Student: A tryptophan sits amid the site on our target, the antitoxin Xre/MbcA/ParS-like toxin-binding domain-containing protein from Gammaproteobacteria.

The target sequence is: MRTTSEKTVKQRMILAKAVLAAAERLGLTQDQLALILSIDSVKTLTSLELDPTSKQGELALTLIRITISLDALTGGDTAWMQHFMKLPNKLTADIPMEQIQNTQGLATILQFVEGLQAKL

The starting minibinder, 71 residues long, is: MTPEQKKAFLELRAELKKKFIKMLAAYEALMAAVAGEGPSSPAALKIERDHVKKMSKLLEDYFLKALKIES

Predicted structure:
Amino acid sequence: MRTTSEKTVKQRMILAKAVLAAAERLGLTQDQLALILSIDSVKTLTSLELDPTSKQGELALTLIRITISLDALTGGDTAWMQHFMKLPNKLTADIPMEQIQNTQGLATILQFVEGLQAKL
Amino acid sequence: MTPEQKKAFLELRAELKKKFIKMLAAYEALMAAVAGEGPSSPAALKIERDHVKKMSKLLEDYFLKALKIES
Repeated sequence: MRTTSEKTVKQRMILAKAVLAAAERLGLTQDQLALILSIDSVKTLTSLELDPTSKQGELALTLIRITISLDALTGGDTAWMQHFMKLPNKLTADIPMEQIQNTQGLATILQFVEGLQAKL
Repeated sequence: MTPEQKKAFLELRAELKKKFIKMLAAYEALMAAVAGEGPSSPAALKIERDHVKKMSKLLEDYFLKALKIES
């Protein structure tokens, strides 16, 4: 059975890698990712130290969920995913890339993409 | 969700992906044609505005059609 210390280190590493991959898929700059996660620098993520139980970890998990749902909706097309993020969208009432810069907008985009994916 | 609904969604996604690829390629070709004028030239700005409008409409239409597949 894994020790608590080993499980915690592995979870932090997995989350950090996953959110970096998600940001790349969505076309986020490092500055945009840092703002979304409320961290001072993306260096925390490149050190593989993102605690899933922290506020920053919860925001990262939300961003990852958005990415997974959008990936399913676009059939894995990264250019399509990035166009969704950058373009005005009347169904979400703004530009998703700008909306995810705060907690309410992040939740709005999550609800939109997961709501569509749930119909699958 | 029924197998018929899932099939309709996958067909819709494939159809819209073809249109997306075509629109993106057309946009890239137009921007390449005016690259020497710079990204702030009137021609480049018009191409960008037209692309945003057309692509936003395509993506919105896709999501609206996906929502209409029984739910």

How should I read its variants?

Tutor: The structures are modelled, so every effect on binding is a prediction rather than a measurement. Two binder helices meet the target around that tryptophan, Trp80. Each mutation is compared with the working design, the best so far.

Student: What happens with serine in place of Leu59, on the binder's second helix?

Tutor: Predicted affinity is lower. Leucine rests against the target's Trp80 and His83, and with serine the binder has no reliable placement. A small polar group probably cannot cover those rings.

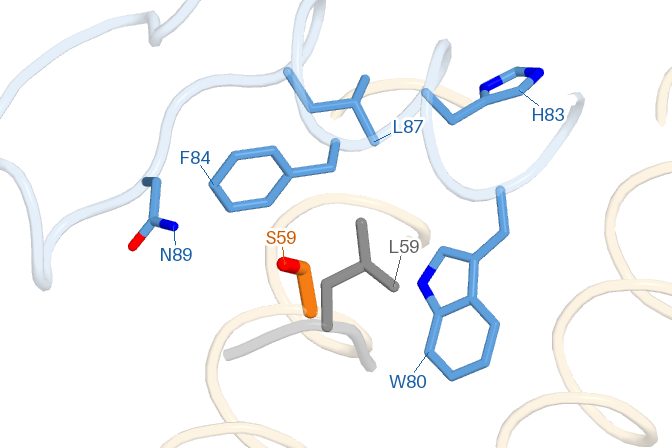
Serine (orange) in place of Leu59 (gray), with target residues in blue, including Trp80, His83 and Phe84. These views use one predicted model apiece and draw its polar contacts as dashes; the text goes by what most predictions agree on, which may be fewer bonds.

Student: And phenylalanine in place of its neighbor Glu60?

Tutor: That is predicted to impair binding. Glutamate lies against the target's Lys90 and hydrogen-bonds to its backbone. Phenylalanine's side chain cannot make that bond, which may be why the binding arrangement becomes uncertain.

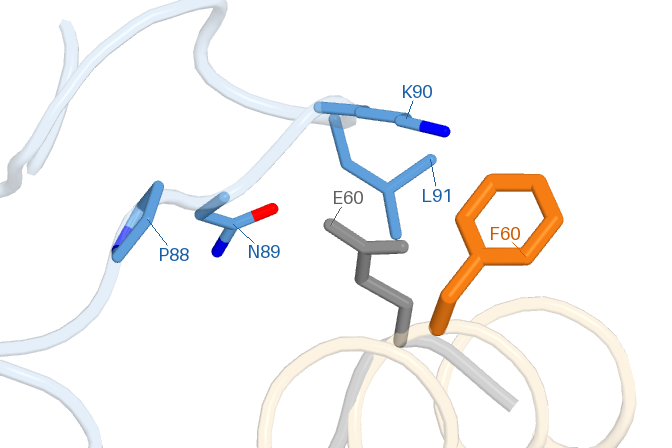
Phenylalanine in place of Glu60, overlaid on the earlier pose near target Asn89, Lys90 and Leu91.

Student: On the first helix, what about serine in place of Lys17?

Tutor: It is computed to be unfavorable. Lysine reaches the target's Asp77 and Trp80. Serine may be too short to do so, though this design yields no dependable complex to inspect.

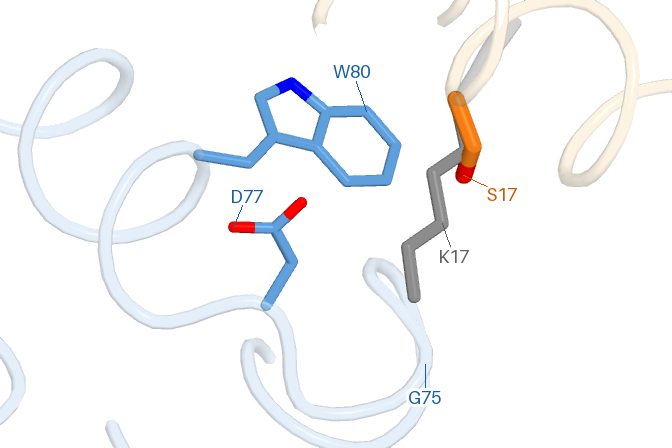
Serine in place of Lys17, with target Gly75, Asp77 and Trp80.

Student: How does lysine in place of Ser71, at the binder's tail, fare?

Tutor: Predicted affinity is essentially unchanged. Neither residue keeps in contact with the target, and the working design retains serine.

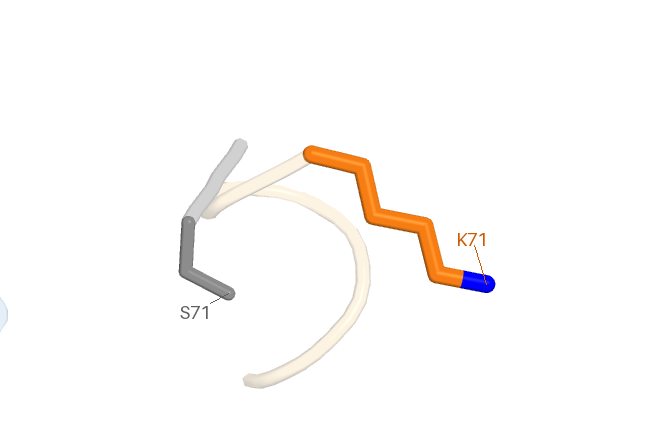
Lysine in place of Ser71, with the old binder overlaid on the new pose and no target residue nearby.

Student: What about histidine in place of Lys17?

Tutor: This design is predicted to bind worse. It has no well-defined position on the target, perhaps because a compact ring cannot follow lysine's flexible path along target Asp77 and Trp80.

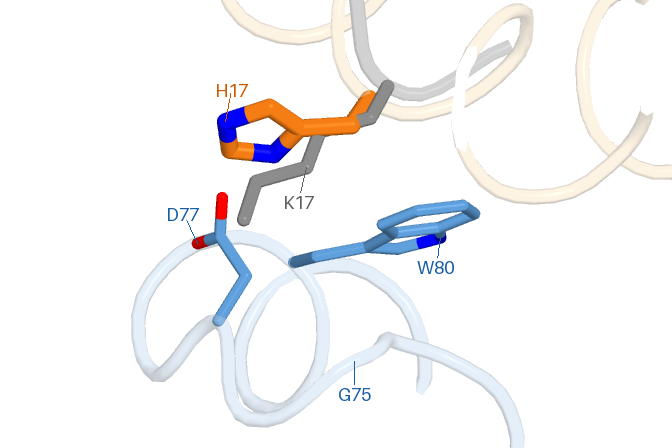
Histidine in place of Lys17, overlaid on the earlier pose beside target Asp77 and Trp80.

Student: And alanine in place of Met1, in the binder's opening loop?

Tutor: The modelled interface improves greatly, and this becomes the working design. Methionine touches the target's Lys119 and Leu120, while alanine touches only Leu120. Those contacts alone don't explain the gain, but a small residue may fit more easily against the end of the target chain.

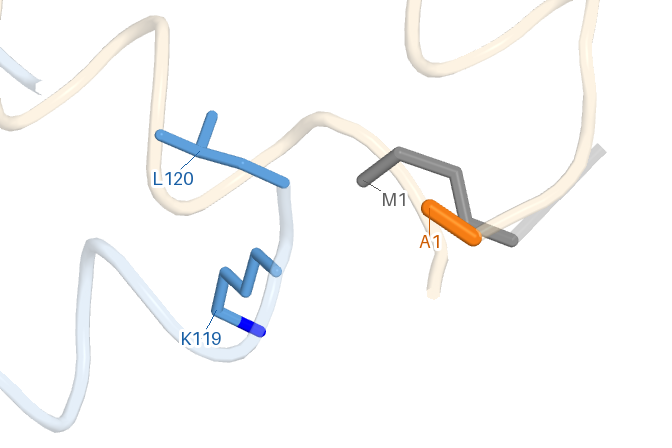
Alanine in place of Met1, with target Lys119 and Leu120.

Student: What does tyrosine in place of Glu60 do?

Tutor: The modelled interface deteriorates. Tyrosine lies against target Lys90 and Leu91 but lacks glutamate's bond to the backbone. The binder also loses Ser56's hydrogen bond to target Pro88, Leu64's contact with Leu91 and Lys17's with Trp80, suggesting that the ring disturbs the wider fit.

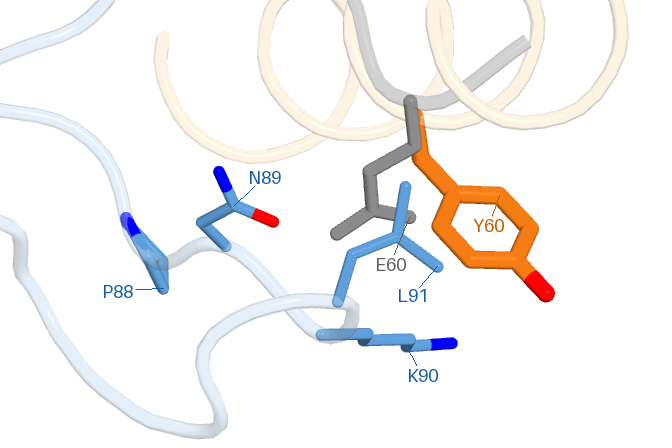
Tyrosine in place of Glu60, beside target Pro88, Lys90 and Leu91.

Student: How about glutamine in place of Ala1?

Tutor: Predicted affinity is lower. Glutamine keeps the contact with target Leu120 and adds hydrogen bonds to the backbone of Lys119 and Leu120. Those bonds may not repay the cost of ordering a flexible side chain and stripping away its water.

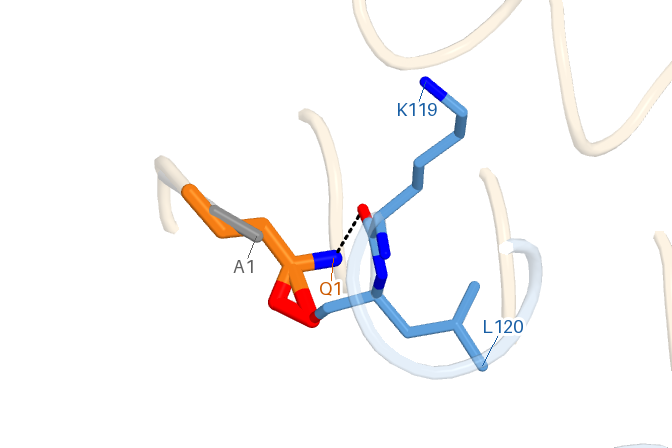
Glutamine in place of Ala1, with target Lys119 and Leu120.

Student: And phenylalanine in place of Arg13, on the first helix?

Tutor: That is computed to be strongly unfavorable. Arginine runs along target Thr74, Gly75 and Trp80 and hydrogen-bonds to the backbone of Ala72. Phenylalanine leaves the pose unresolved, plausibly because it lacks both the reach and the hydrogen-bond donors.

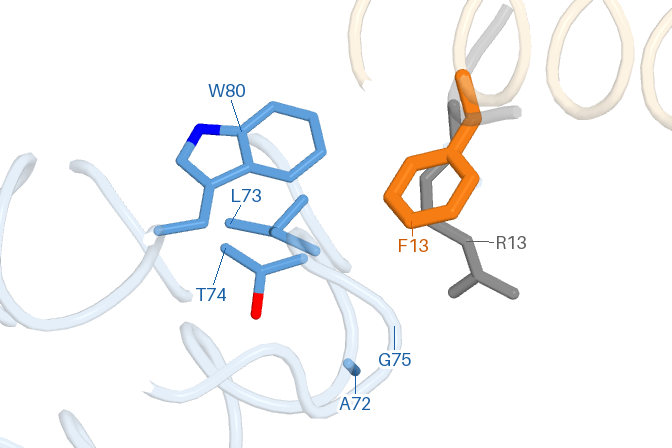
Phenylalanine in place of Arg13, near target Ala72, Thr74, Gly75 and Trp80.

Student: What comes of tyrosine in place of Lys17?

Tutor: It is predicted to impair binding. Tyrosine preserves the contacts with target Asp77 and Trp80 and adds a hydrogen bond to Asp77, so the contacts don't account for the result. Lysine's positive charge near that aspartate may matter, since serine, histidine and tyrosine are all normally neutral.

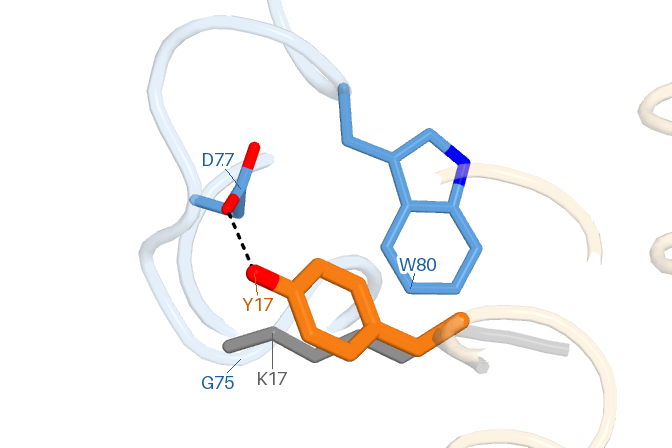
Tyrosine in place of Lys17, with target Gly75, Asp77 and Trp80.

Student: What about phenylalanine in place of Leu59?

Tutor: The design is predicted to bind worse. The ring keeps leucine's contacts with target Trp80 and His83 and adds Phe84 and Leu87, but binder Glu60 loses its hydrogen bond to Lys90. Together with the serine design, this suggests a space suited to a medium-sized hydrophobic group.

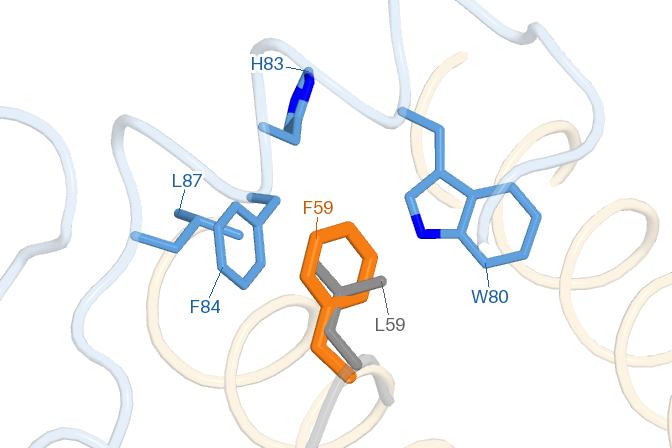
Phenylalanine in place of Leu59, among target Trp80, His83, Phe84 and Leu87.

Student: And arginine in place of Leu67, further along the second helix?

Tutor: Predicted affinity is higher, so the working design takes this mutation. Leucine sits against target Lys119 and Leu116, whereas arginine only grazes those two, Leu91 and Phe112. Binder Phe63 also loses touch with Leu91. These contacts leave the improvement unexplained.

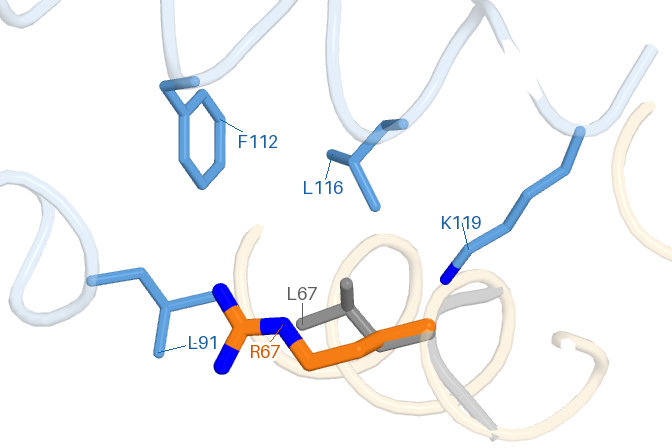
Arginine in place of Leu67, with target Leu91, Phe112, Leu116 and Lys119.

Student: On the first helix, how does histidine in place of Phe20 fare?

Tutor: The modelled interface deteriorates sharply. Phenylalanine spans target Ala79, Trp80 and His83, while histidine meets only Trp80. Binder Arg13 and Val52 lose contact with Trp80 and Pro88, respectively, and binder His51 loses its hydrogen bond to His83. The larger, less polar ring seems to support this whole region.

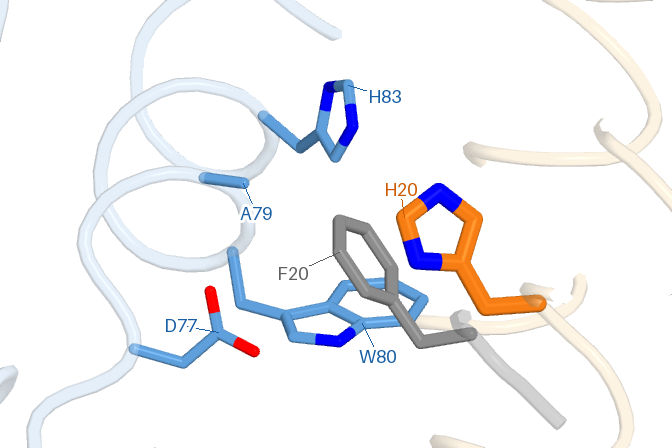
Histidine in place of Phe20, beside target Ala79, Trp80 and His83.

Student: And threonine in place of Phe20?

Tutor: Predicted affinity is far lower, and no convincing bound arrangement emerges. Threonine's short branch probably cannot replace a broad ring across target Ala79, Trp80 and His83.

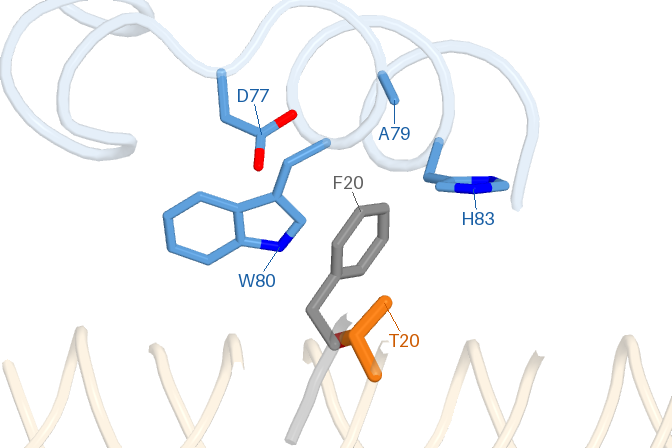
Threonine in place of Phe20, beside target Ala79, Trp80 and His83.

Student: What about leucine in place of Glu70, at the second helix's end?

Tutor: It is predicted to improve binding and joins the working design. Glutamate forms a salt bridge with target Lys119, which leucine trades for contact with Leu116, Lys119 and Leu120. Binder Ala1 also gains a backbone-to-backbone hydrogen bond with Lys119. Covering these largely nonpolar side chains is apparently worth more than the charge pair.

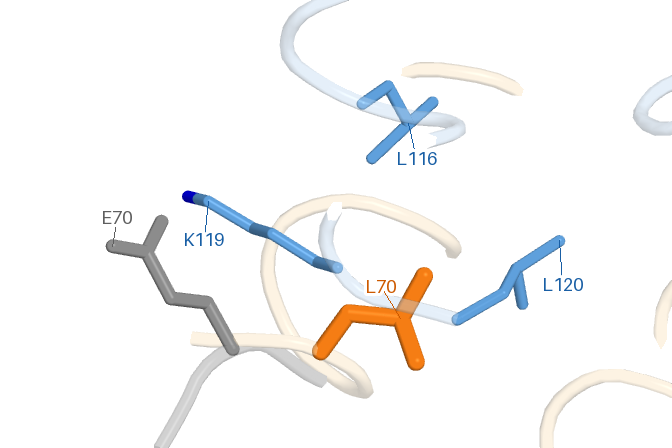
Leucine in place of Glu70, with target Leu116, Lys119 and Leu120.

Student: What does phenylalanine in place of Leu16 do on the first helix?

Tutor: It is computed to be roughly neutral, so leucine stays. Either side chain rests on target Trp80, and although binder Lys17 regains contact with that ring, no clear benefit follows.

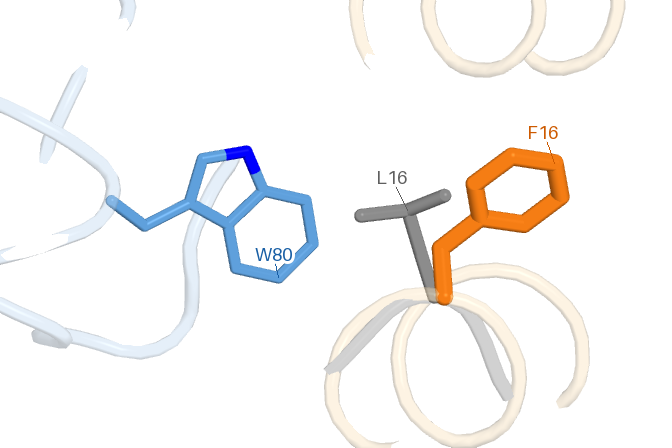
Phenylalanine in place of Leu16, next to target Trp80.

Student: How about phenylalanine in place of Ala1?

Tutor: That design is predicted to bind much worse. Phenylalanine touches target Lys119 and Leu120, but the backbone hydrogen bond to Lys119 disappears, as does binder Leu70's contact with Leu116. Bulk seems unwelcome here, consistent with methionine and glutamine.

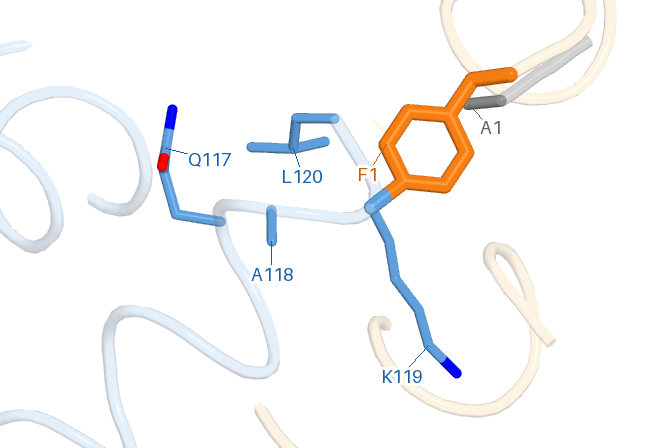
Phenylalanine in place of Ala1, near target Gln117, Ala118, Lys119 and Leu120.

Student: And aspartate in place of Tyr62, on the second helix?

Tutor: The modelled interface deteriorates severely. Tyrosine lies against target Trp80 and hydrogen-bonds to the backbone of Leu73, while aspartate scarcely reaches Trp80. Binder Arg13 switches its bond from target Ala72 to Leu73 and leaves Gly75, and binder Leu59 loses contact with Phe84. A short, charged group probably cannot do the work of either the ring or its hydroxyl.

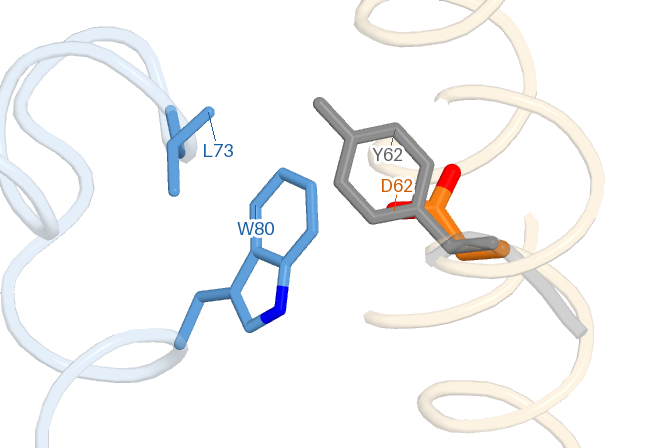
Aspartate in place of Tyr62, with target Leu73 and Trp80.

Student: Which design is best overall?

Tutor: The one with alanine in place of Met1, arginine in place of Leu67 and leucine in place of Glu70. It is predicted to bind far better than the start, with a confidently modelled interface.

Its sequence is: ATPEQKKAFLELRAELKKKFIKMLAAYEALMAAVAGEGPSSPAALKIERDHVKKMSKLLEDYFLKARKILS

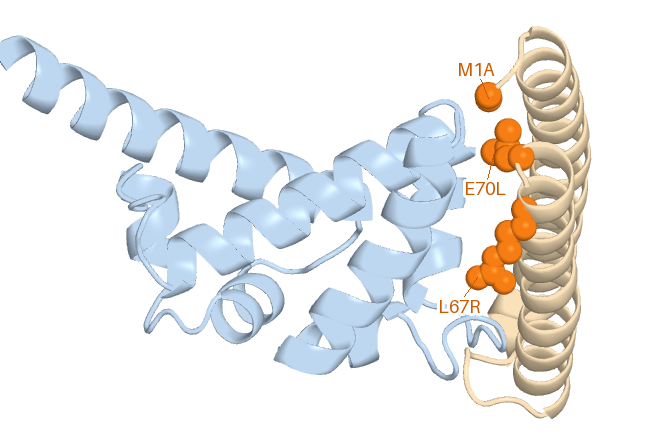
The whole final complex, with the target pale blue, the binder pale orange and side chains that differ from the start as orange spheres.

Student: So what does this target want from a binder?

Tutor: The predictions favor hydrophobic cover around target Trp80 and His83, supplied by a large nonpolar ring at binder position 20 and a medium-sized leucine at 59. They also favor side chains that reach the target's backbone: Arg13 to Ala72, Tyr62 to Leu73 and Glu60 to Lys90. Near the target's chain end, they prefer a small residue at binder position 1, leucine at 70 and, for unclear reasons, arginine at 67. Lysine leads the options tried at 17, although it has no steady contact in the final complex, while 16 and 71 each tolerate the one mutation tried.

They disfavor small or polar replacements at 20 and 59, aspartate at 62, and aromatic rings at 1, 13, 17, 59 and 60. Extra contacts alone do not ensure higher predicted affinity, especially when they cost an existing hydrogen bond to the target's backbone.